Client: What surface of the target does this binder cover?

Consultant: A largely hydrophobic patch on a polyketide cyclase/dehydrase from Mycobacteriales, made up of a helical stretch and neighbouring strands and loops. The binder is a helical miniprotein of 70 residues. All structures and binding effects here are computed rather than measured, and may be mistaken.

Client: The target sequence is: MIHVRHKAVAVVPVDLAFAHIDDYRNVPDWMFGISRFVPIGDLDQGLGATYDATMQLGPKALKSTVEVTEWERDRLITLSSVSGFGNRSSWMFTPVGDDRTELSVDFGYELPGGLAGKALGRLIEPFVATAIKQTETNLRKQIESLGL

The starting binder is: SLEEIMYAGLSPKQAKLFKKAIKTMAKALKRLKKMQKNAKNGKSKEETELFGAKMGVLAPELIGEITAAN

Co-folded model of the target and the binder:
């Protein structure tokens, strides 16, 4: 599994930062490329909550299903793919004093094996890193706008 | 051949999708490097980052197509 990591400090208390990310209705507003993010079944938050997600880039759409596989209030949310493109994202929250939060993302993804998979992985890594950086930047800006 | 070694163990369909994905992403990387060299101000730097991020969303789609072809 290949990992892309990014972190930044948001000027928002940890409980507000976590609550924003934990609310599935906000996800299309900050997660770059996501146009739809809706719960499946009875859970709409917490461990085991499952979502249909749509990633949109122009006319192309990629549909996927993700599950919350780790959840700890004000500290950690992990989304893991259920099928298809193997990936997970862990969103970690660390308080910095009373009024700020260090937001960390660890995005892990699988490549097809062999020499072709390694070649493709080297080509895509800078782009995946850019998309993750953009996602965290969007998230931080939205959360900070709430704390005006 | 070098091509046979590169794509060993893949179905013909997977190998074709891999070749297309590598070509697409290699072209994108060349364009990204050119855009980075030519970025002179905040606007052109933002455009460069947006292009990079958009291609970062495309890459999972290409991997998914390859995975599904097996």
């Amino acid at each position: 599994m290949i990992h892309v990591r990014h972190k930044a400090v948001a000027v928002v208390p940890v409980d507000l930062a976590f609550a924003h990310i934990d609310d599935y209705r906000n996800v299309p507003d900050w997660m770059f490329g996501i146009s739809r993010f809706v719960p499946i079944g009875d859970l709409d938050q917490g461990l085991g909550a499952t979502y249909d997600a749509t990633m949109q880039l122009g006319p192309k759409a990629l549909k996927s299903t993700v599950e919350v596989t780790e959840w700890e209030r004000d500290r950690l949310i992990t989304l893991s793919s259920v099928s298809g493109f193997g990936n997970r994202s862990s969103w970690m929250f660390t308080p910095v004093g009373d009024d700020r939060t260090e937001l960390s993302v660890d995005f892990g993804y699988e490549l097809p094996g062999g020499l072709a998979g390694k070649a493709l992985g080297r080509l895509i890594e800078p782009f995946v890193a850019t998309a993750i950086k953009q996602t965290e930047t969007n998230l931080r800006k939205q959360i900070e706008s709430l704390g005006l | 051949s070098l091509e046979e070694i590169m794509y060993a163990g893949l179905s013909p369909k997977q190998a074709k999708l891999f070749k297309k994905a590598i070509k697409t992403m290699a072209k994108a990387l060349k364009r990204l490097k050119k855009m980075q060299k030519n970025a002179k101000n905040g606007k052109s730097k933002e455009e460069t980052e947006l292009f990079g991020a958009k291609m970062g969303v495309l890459a999972p789609e290409l991997i998914g197509e390859i995975t599904a072809a097996n």

The first trial is P60L, in binder helix 3, where the proline touches target Phe85. Is that a favourable change for binding?

Consultant: Yes, predicted binding improves greatly. Leucine keeps target Phe85 and reaches Met55, Phe107, Tyr109 and Val128. It probably helps by adding hydrophobic contact while removing a proline, which tends to strain a helix. This becomes the best design so far, and each trial builds on and is compared with whichever design holds that place.

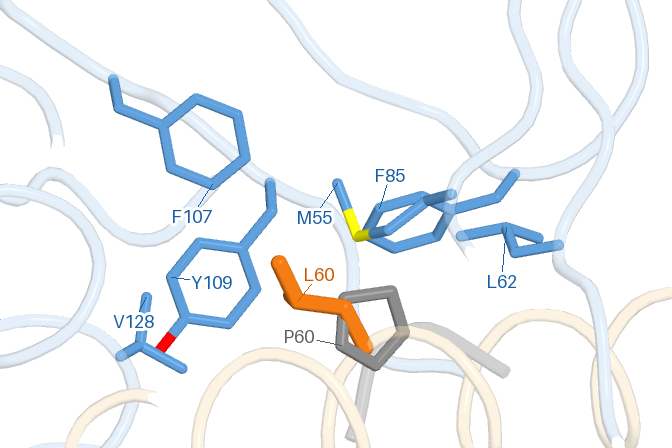
P60L near target Met55, Phe85, Phe107 and Tyr109, with the old side chain gray, the new one orange and target residues blue. The close-ups each come from a single predicted structure, whose polar contacts are dashed; a bond that most other predictions lack is treated as absent in the text.

Client: In helix 2, binder Leu29 rests on target Phe127. Does L29V make the binder less effective?

Consultant: No, it is predicted to be about equally effective, so leucine stays. Valine still reaches Phe127, which may be all this position needs.

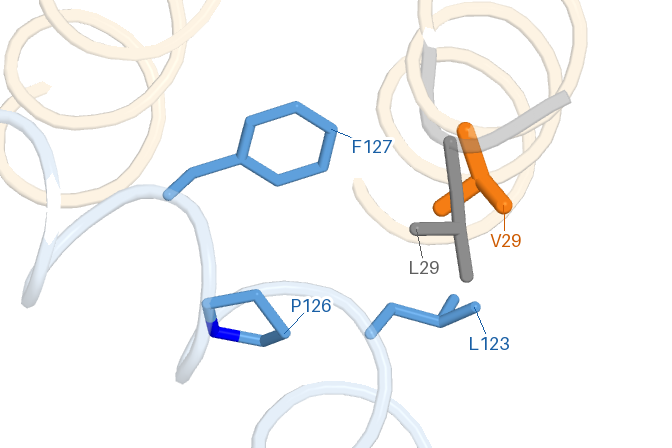
L29V beside target Leu123, Pro126 and Phe127.

Client: Binder Ala26, one turn away, touches target Leu123. Would A26I make binding worse or better?

Consultant: Neither, in the prediction. Isoleucine meets the same leucine and finds no further partner for its extra bulk.

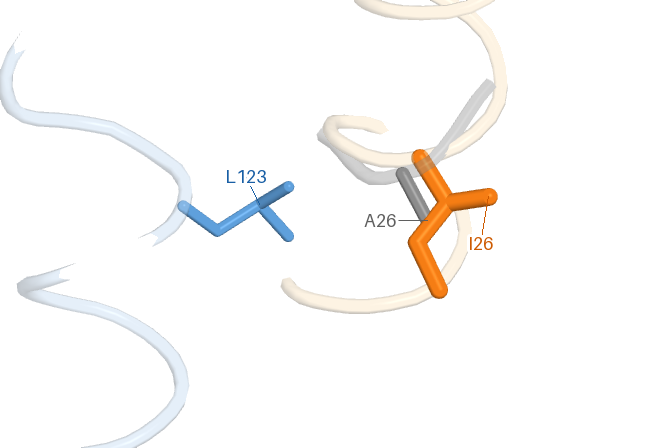
A26I beside target Leu123.

Client: In helix 3, binder Lys54 lies against target Phe32 and Leu57, and binder Ala59 against target Ile124. Is K54F with A59M favourable?

Consultant: No, predicted binding is far worse. The phenylalanine keeps only target Leu57, while the methionine adds Leu120. Binder Leu50 also loses target Phe32, and binder Ala53 loses target Gln134. The added bulk may shift helix 3, though neither mutation can be blamed alone.

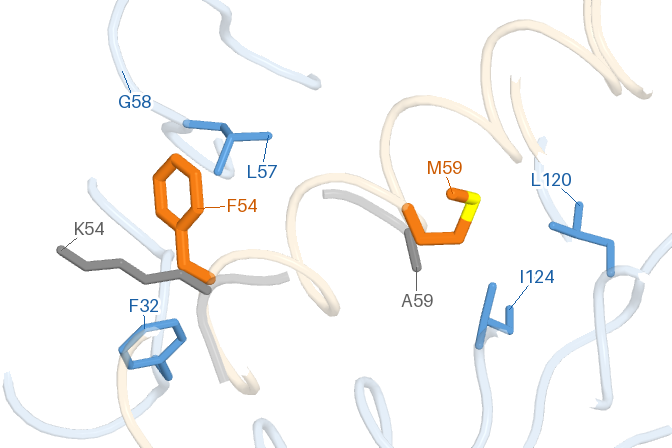
K54F and A59M among target Phe32, Leu57, Leu120 and Ile124.

Client: The binder's Met55, also in helix 3, contacts target Phe127. Does M55I render it less effective?

Consultant: Yes, it is predicted to be less effective. Isoleucine still touches Phe127, but binder Ala21 and Ile22 lose target Leu120 and Leu123, respectively. Perhaps a side chain branched near the backbone fits less easily than flexible methionine and disturbs helix 2.

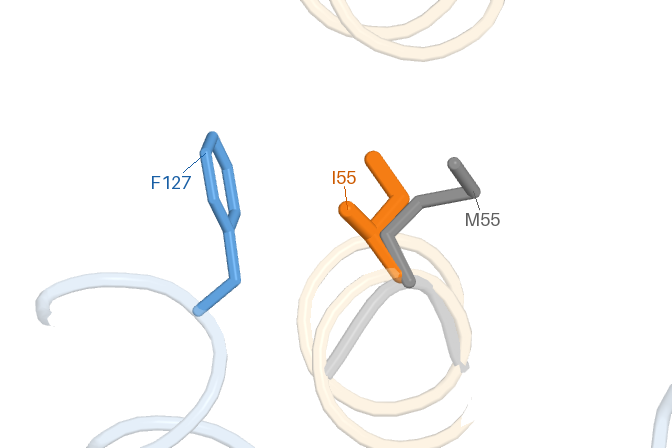
M55I beside target Phe127.

Client: In helix 1, binder Met6 touches target Leu115 and Ala116, with a backbone hydrogen bond to the latter. Would M6F be worse or better?

Consultant: Neither, as modelled. The ring adds target Ala119 and the old contacts at this position persist, including the hydrogen bond, which involves no side chain.

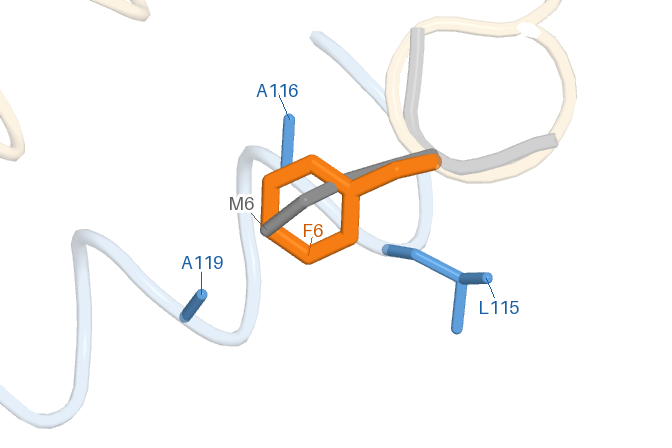
M6F beside target Leu115, Ala116 and Ala119.

Client: Binder Ala53 sits against target Phe32, Thr130 and Gln134. Is A53Y favourable together with M55I, at the methionine touching target Phe127?

Consultant: No, the pair is predicted to be unfavourable. Tyrosine trades alanine's contacts for a hydrogen bond to the backbone of target Gly58, and isoleucine has no lasting contact. Binder Leu50 and Lys54 leave target Phe32, suggesting the helix has moved. Since M55I fares worse alone too, tyrosine's share is unclear.

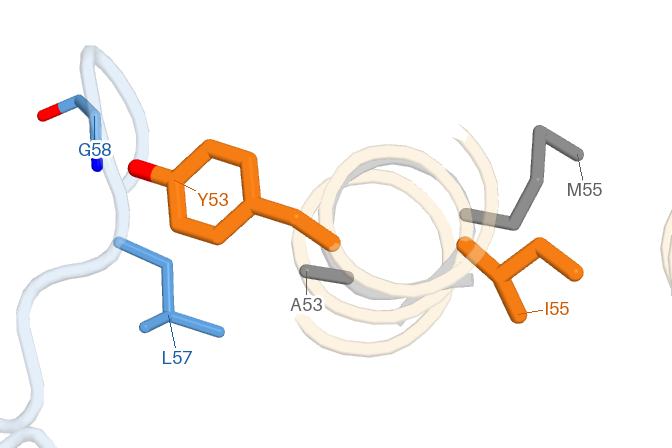
A53Y and M55I near target Leu57 and Gly58, with the old binder overlaid on the new pose.

Client: Binder Leu32 in helix 2 touches target Phe127. Binder Glu61 in helix 3 touches target Leu62 and hydrogen-bonds to the backbone of target Leu57. Do L32Y and E61I make the binder less effective?

Consultant: No, more effective, by prediction. Tyrosine keeps Phe127 and hydrogen-bonds to target Thr130. Isoleucine gives up glutamate's hydrogen bond but lies across the target's strands at Met55, Gln56, Lys60, Ala61 and Leu62. The new bond, the broader packing or both could be responsible. Both mutations join P60L in the best design so far.

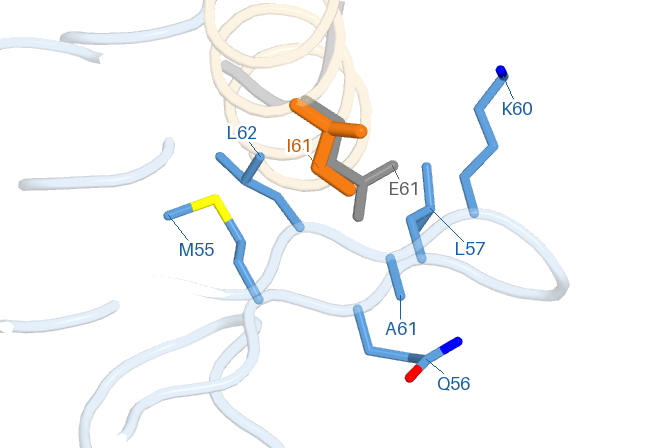
E61I against target Met55, Gln56, Leu57, Lys60, Ala61 and Leu62.

Client: Binder Leu29 now touches target Leu123 as well as Phe127. Would L29I be worse or better?

Consultant: Neither is expected. Isoleucine keeps both partners, as suits a similar hydrophobic residue, although binder Tyr32 loses its hydrogen bond.

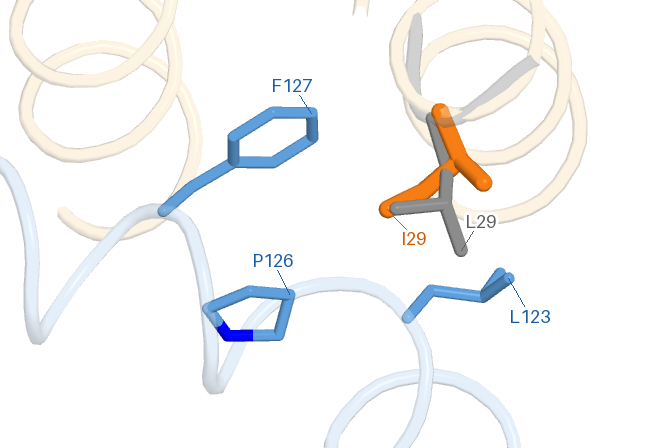
L29I beside target Leu123, Pro126 and Phe127.

Client: Binder Leu60 sits among target Met55, Phe85, Phe107 and Tyr109. Is L60V favourable?

Consultant: It is neutral in the prediction. Valine keeps only target Met55 and Phe85, so the gain over proline may owe more to a regular helix and nearby hydrophobic contact than to long reach.

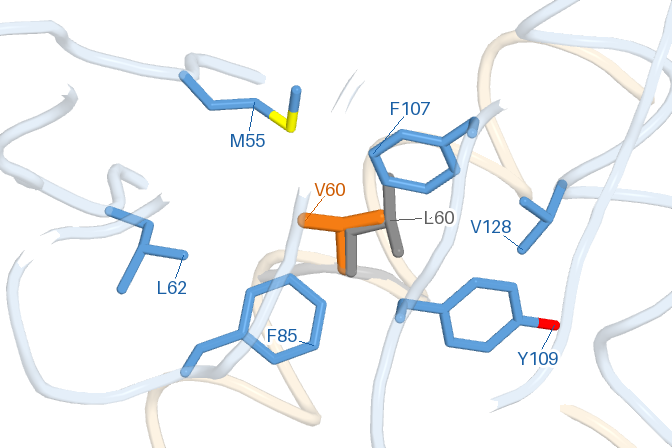
L60V among target Met55, Phe85, Phe107 and Tyr109.

Client: In helix 2, binder Ile22 touches target Leu120 and Leu123, and binder Leu29 touches target Leu123 and Phe127. Do I22F and L29W weaken binding?

Consultant: No, computed binding is about equal. Phenylalanine adds target Ala116 and Ala119, while tryptophan adds Pro126 and a hydrogen bond to the backbone of Leu123. Contacts lost by binder Met25, Ala26 and Tyr32 may offset these gains.

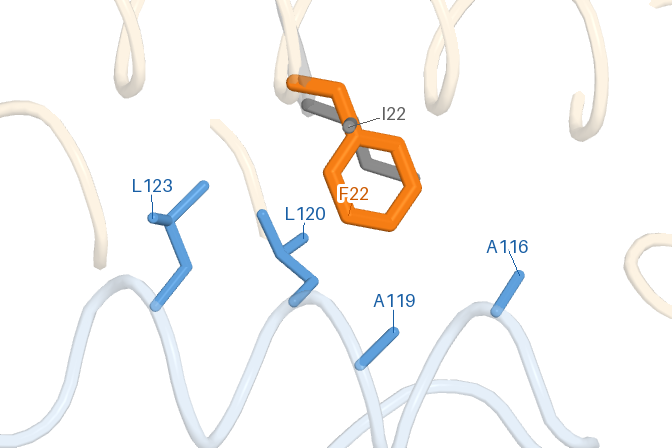
I22F beside target Ala116, Ala119, Leu120 and Leu123.

Client: Binder Ile61 spans the target's strands, while binder Leu62 only grazes target Lys60. Would I61Y with L62K be worse or better?

Consultant: Neither, as predicted. Tyrosine touches just target Lys60 and Ala61, and the new lysine has no stable partner. The contacts don't explain why the narrower packing is tolerated.

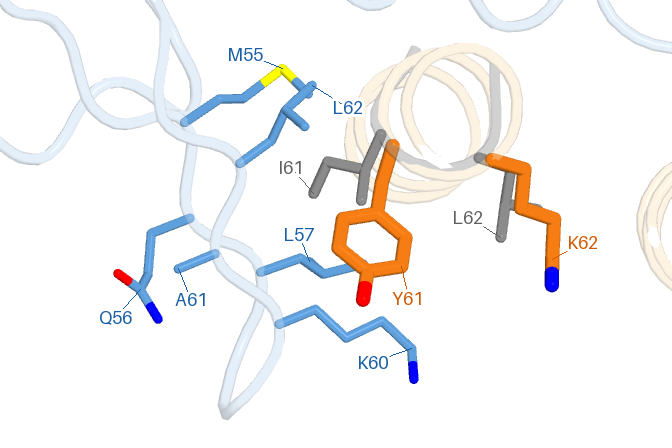
I61Y and L62K near target Met55, Lys60, Ala61 and Leu62.

Client: Binder Ala28 in helix 2 meets target Phe127, and binder Leu58 in helix 3 meets target Leu57 and Lys60. Is A28Y with L58F favourable?

Consultant: The prediction is neither favourable nor harmful. Both rings keep the old partners without finding others, suggesting there is room but little to gain.

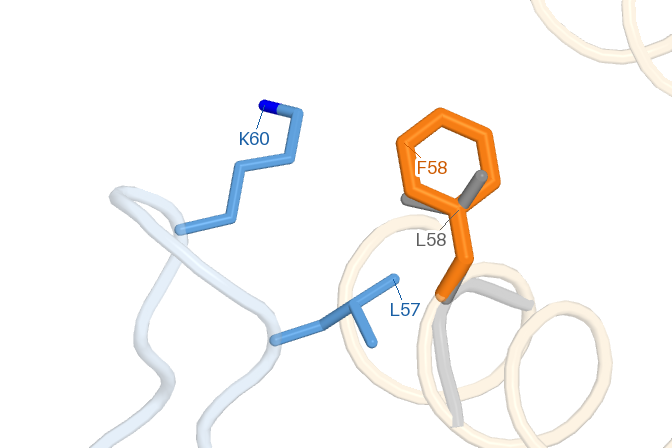
L58F beside target Leu57 and Lys60.

Client: In helix 3, binder Glu49 skims target Thr130, and binder Leu60 contacts target Met55 and the aromatic cluster. Do E49H and L60M make the binder less effective?

Consultant: No, about equally effective, as modelled. Histidine touches target Thr130 and Lys133 and hydrogen-bonds to Gln134. Methionine keeps target Met55, Phe85 and Phe107 but misses Tyr109, and binder Ile63 loses target Tyr109 and Ile124. Gains and losses may cancel.

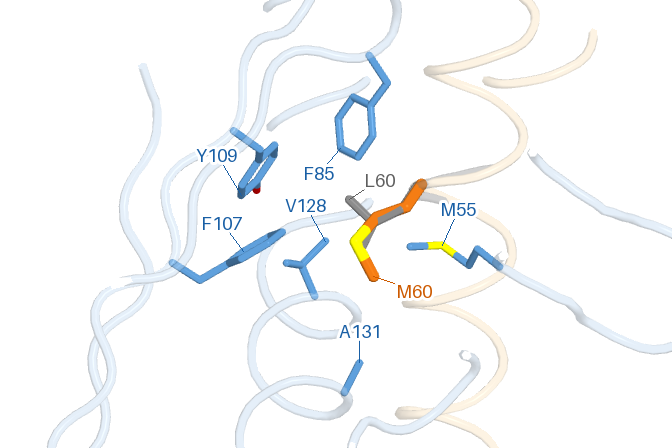
L60M among target Met55, Phe85, Phe107 and Tyr109.

Client: With binder Leu29 now on both target Leu123 and Phe127, would L29V be worse or better?

Consultant: Again, predicted binding hardly moves. Valine keeps both contacts. Binder Tyr32 loses its hydrogen bond to target Thr130, another hint that this bond is dispensable.

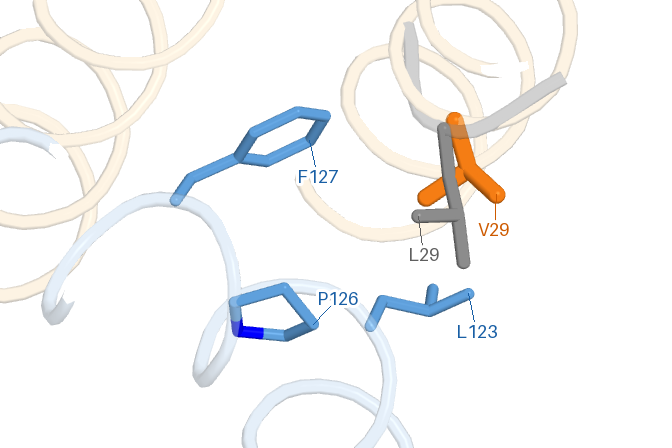
L29V near target Leu123, Pro126 and Phe127.

Client: In helix 3, binder Gly56 scarcely reaches target Phe127, Val128 and Ala131, and binder Thr67 touches target Phe85. Is G56A with T67D favourable?

Consultant: It is predicted to be neutral. Alanine settles against Phe127 and Val128, and aspartate keeps Phe85 and hydrogen-bonds to its backbone. Binder Leu60 and Ile63 lose some packing, possibly balancing that.

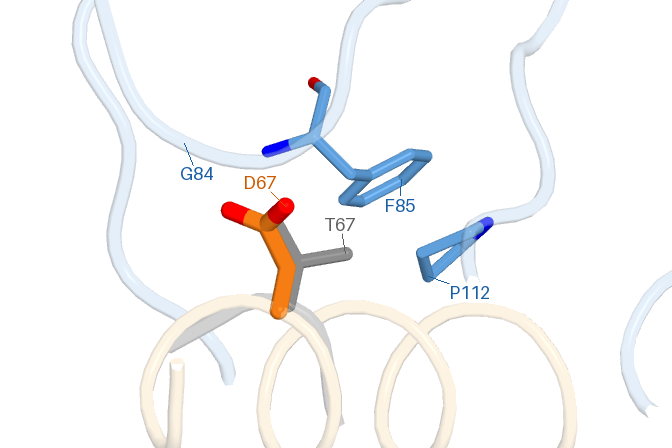
T67D beside target Gly84, Phe85 and Pro112.

Client: Binder Gly64, further along, brushes target Leu62 and Phe85. Does G64F weaken binding when paired with G56Y, at the glycine near target Phe127?

Consultant: No, expected binding is much the same. Tyrosine touches target Phe32, Phe127, Val128 and Ala131, and phenylalanine touches target Leu62 and Lys63. Binder Met25, Leu50 and Ala53 lose contacts, so the rings may merely redistribute the packing.

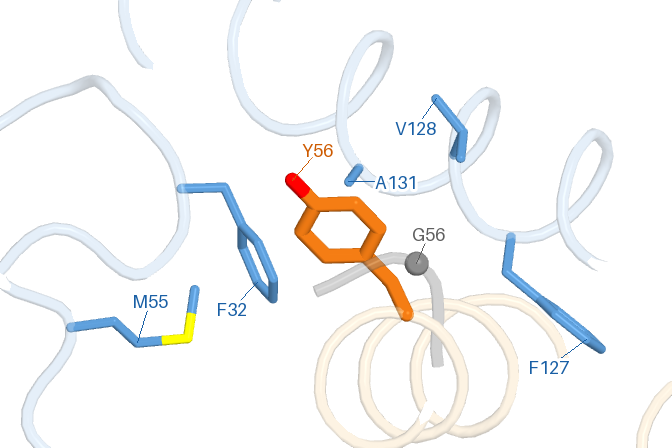
G56Y among target Phe32, Met55, Phe127, Val128 and Ala131.

Client: Binder Gly52 in helix 3 lightly touches target Phe127 and Thr130, and binder Leu60 still faces the aromatic cluster. Would G52A with L60F be worse or better?

Consultant: Neither, in the prediction. Alanine rests on both of glycine's neighbours, and phenylalanine adds target Val128 to leucine's partners. Leucine seems to fill this site adequately already.

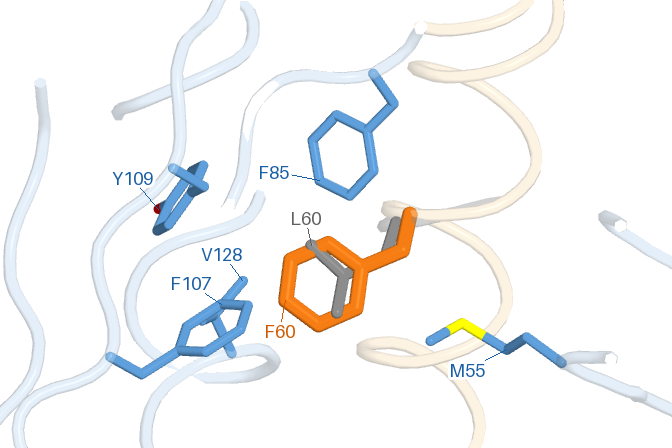
L60F among target Met55, Phe85, Phe107, Tyr109 and Val128.

Client: Which design is best overall?

Consultant: The one carrying P60L, L32Y and E61I. It is predicted to bind far better than the start, with a confidently modelled interface.

Its sequence is: SLEEIMYAGLSPKQAKLFKKAIKTMAKALKRYKKMQKNAKNGKSKEETELFGAKMGVLALILIGEITAAN

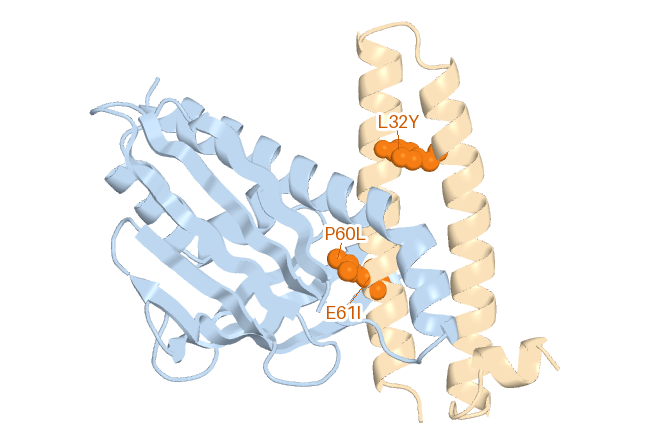
The final complex, with the target pale blue, the binder pale orange and the side chains from L32Y, P60L and E61I as orange spheres.

Client: What does this target want from a binder?

Consultant: The predictions favour broad hydrophobic contact. Binder Phe18, Ile22, Met25 and Leu29 cover the target's helical stretch around Leu120, Leu123 and Phe127, while binder Met6 hydrogen-bonds through its backbone to target Ala116. On helix 3, binder Leu50, Ala53, Lys54 and Val57 cover target Phe32, and binder Leu60 and Ile63 meet target Phe85 and Tyr109.

The clearest preference is for a hydrophobic residue in place of proline at binder position 60. Leucine and valine fare alike, as do methionine and phenylalanine within paired mutations. Binder Tyr32 against target Phe127 and binder Ile61 across the strands are favoured as a pair, while position 29 accepts several hydrophobic shapes.

The predictions favour keeping the binder's Met55 over isoleucine, with or without A53Y, and avoiding K54F with A59M. Elsewhere, larger side chains often add contacts without improving predicted binding, so weigh each new contact against what its neighbours lose.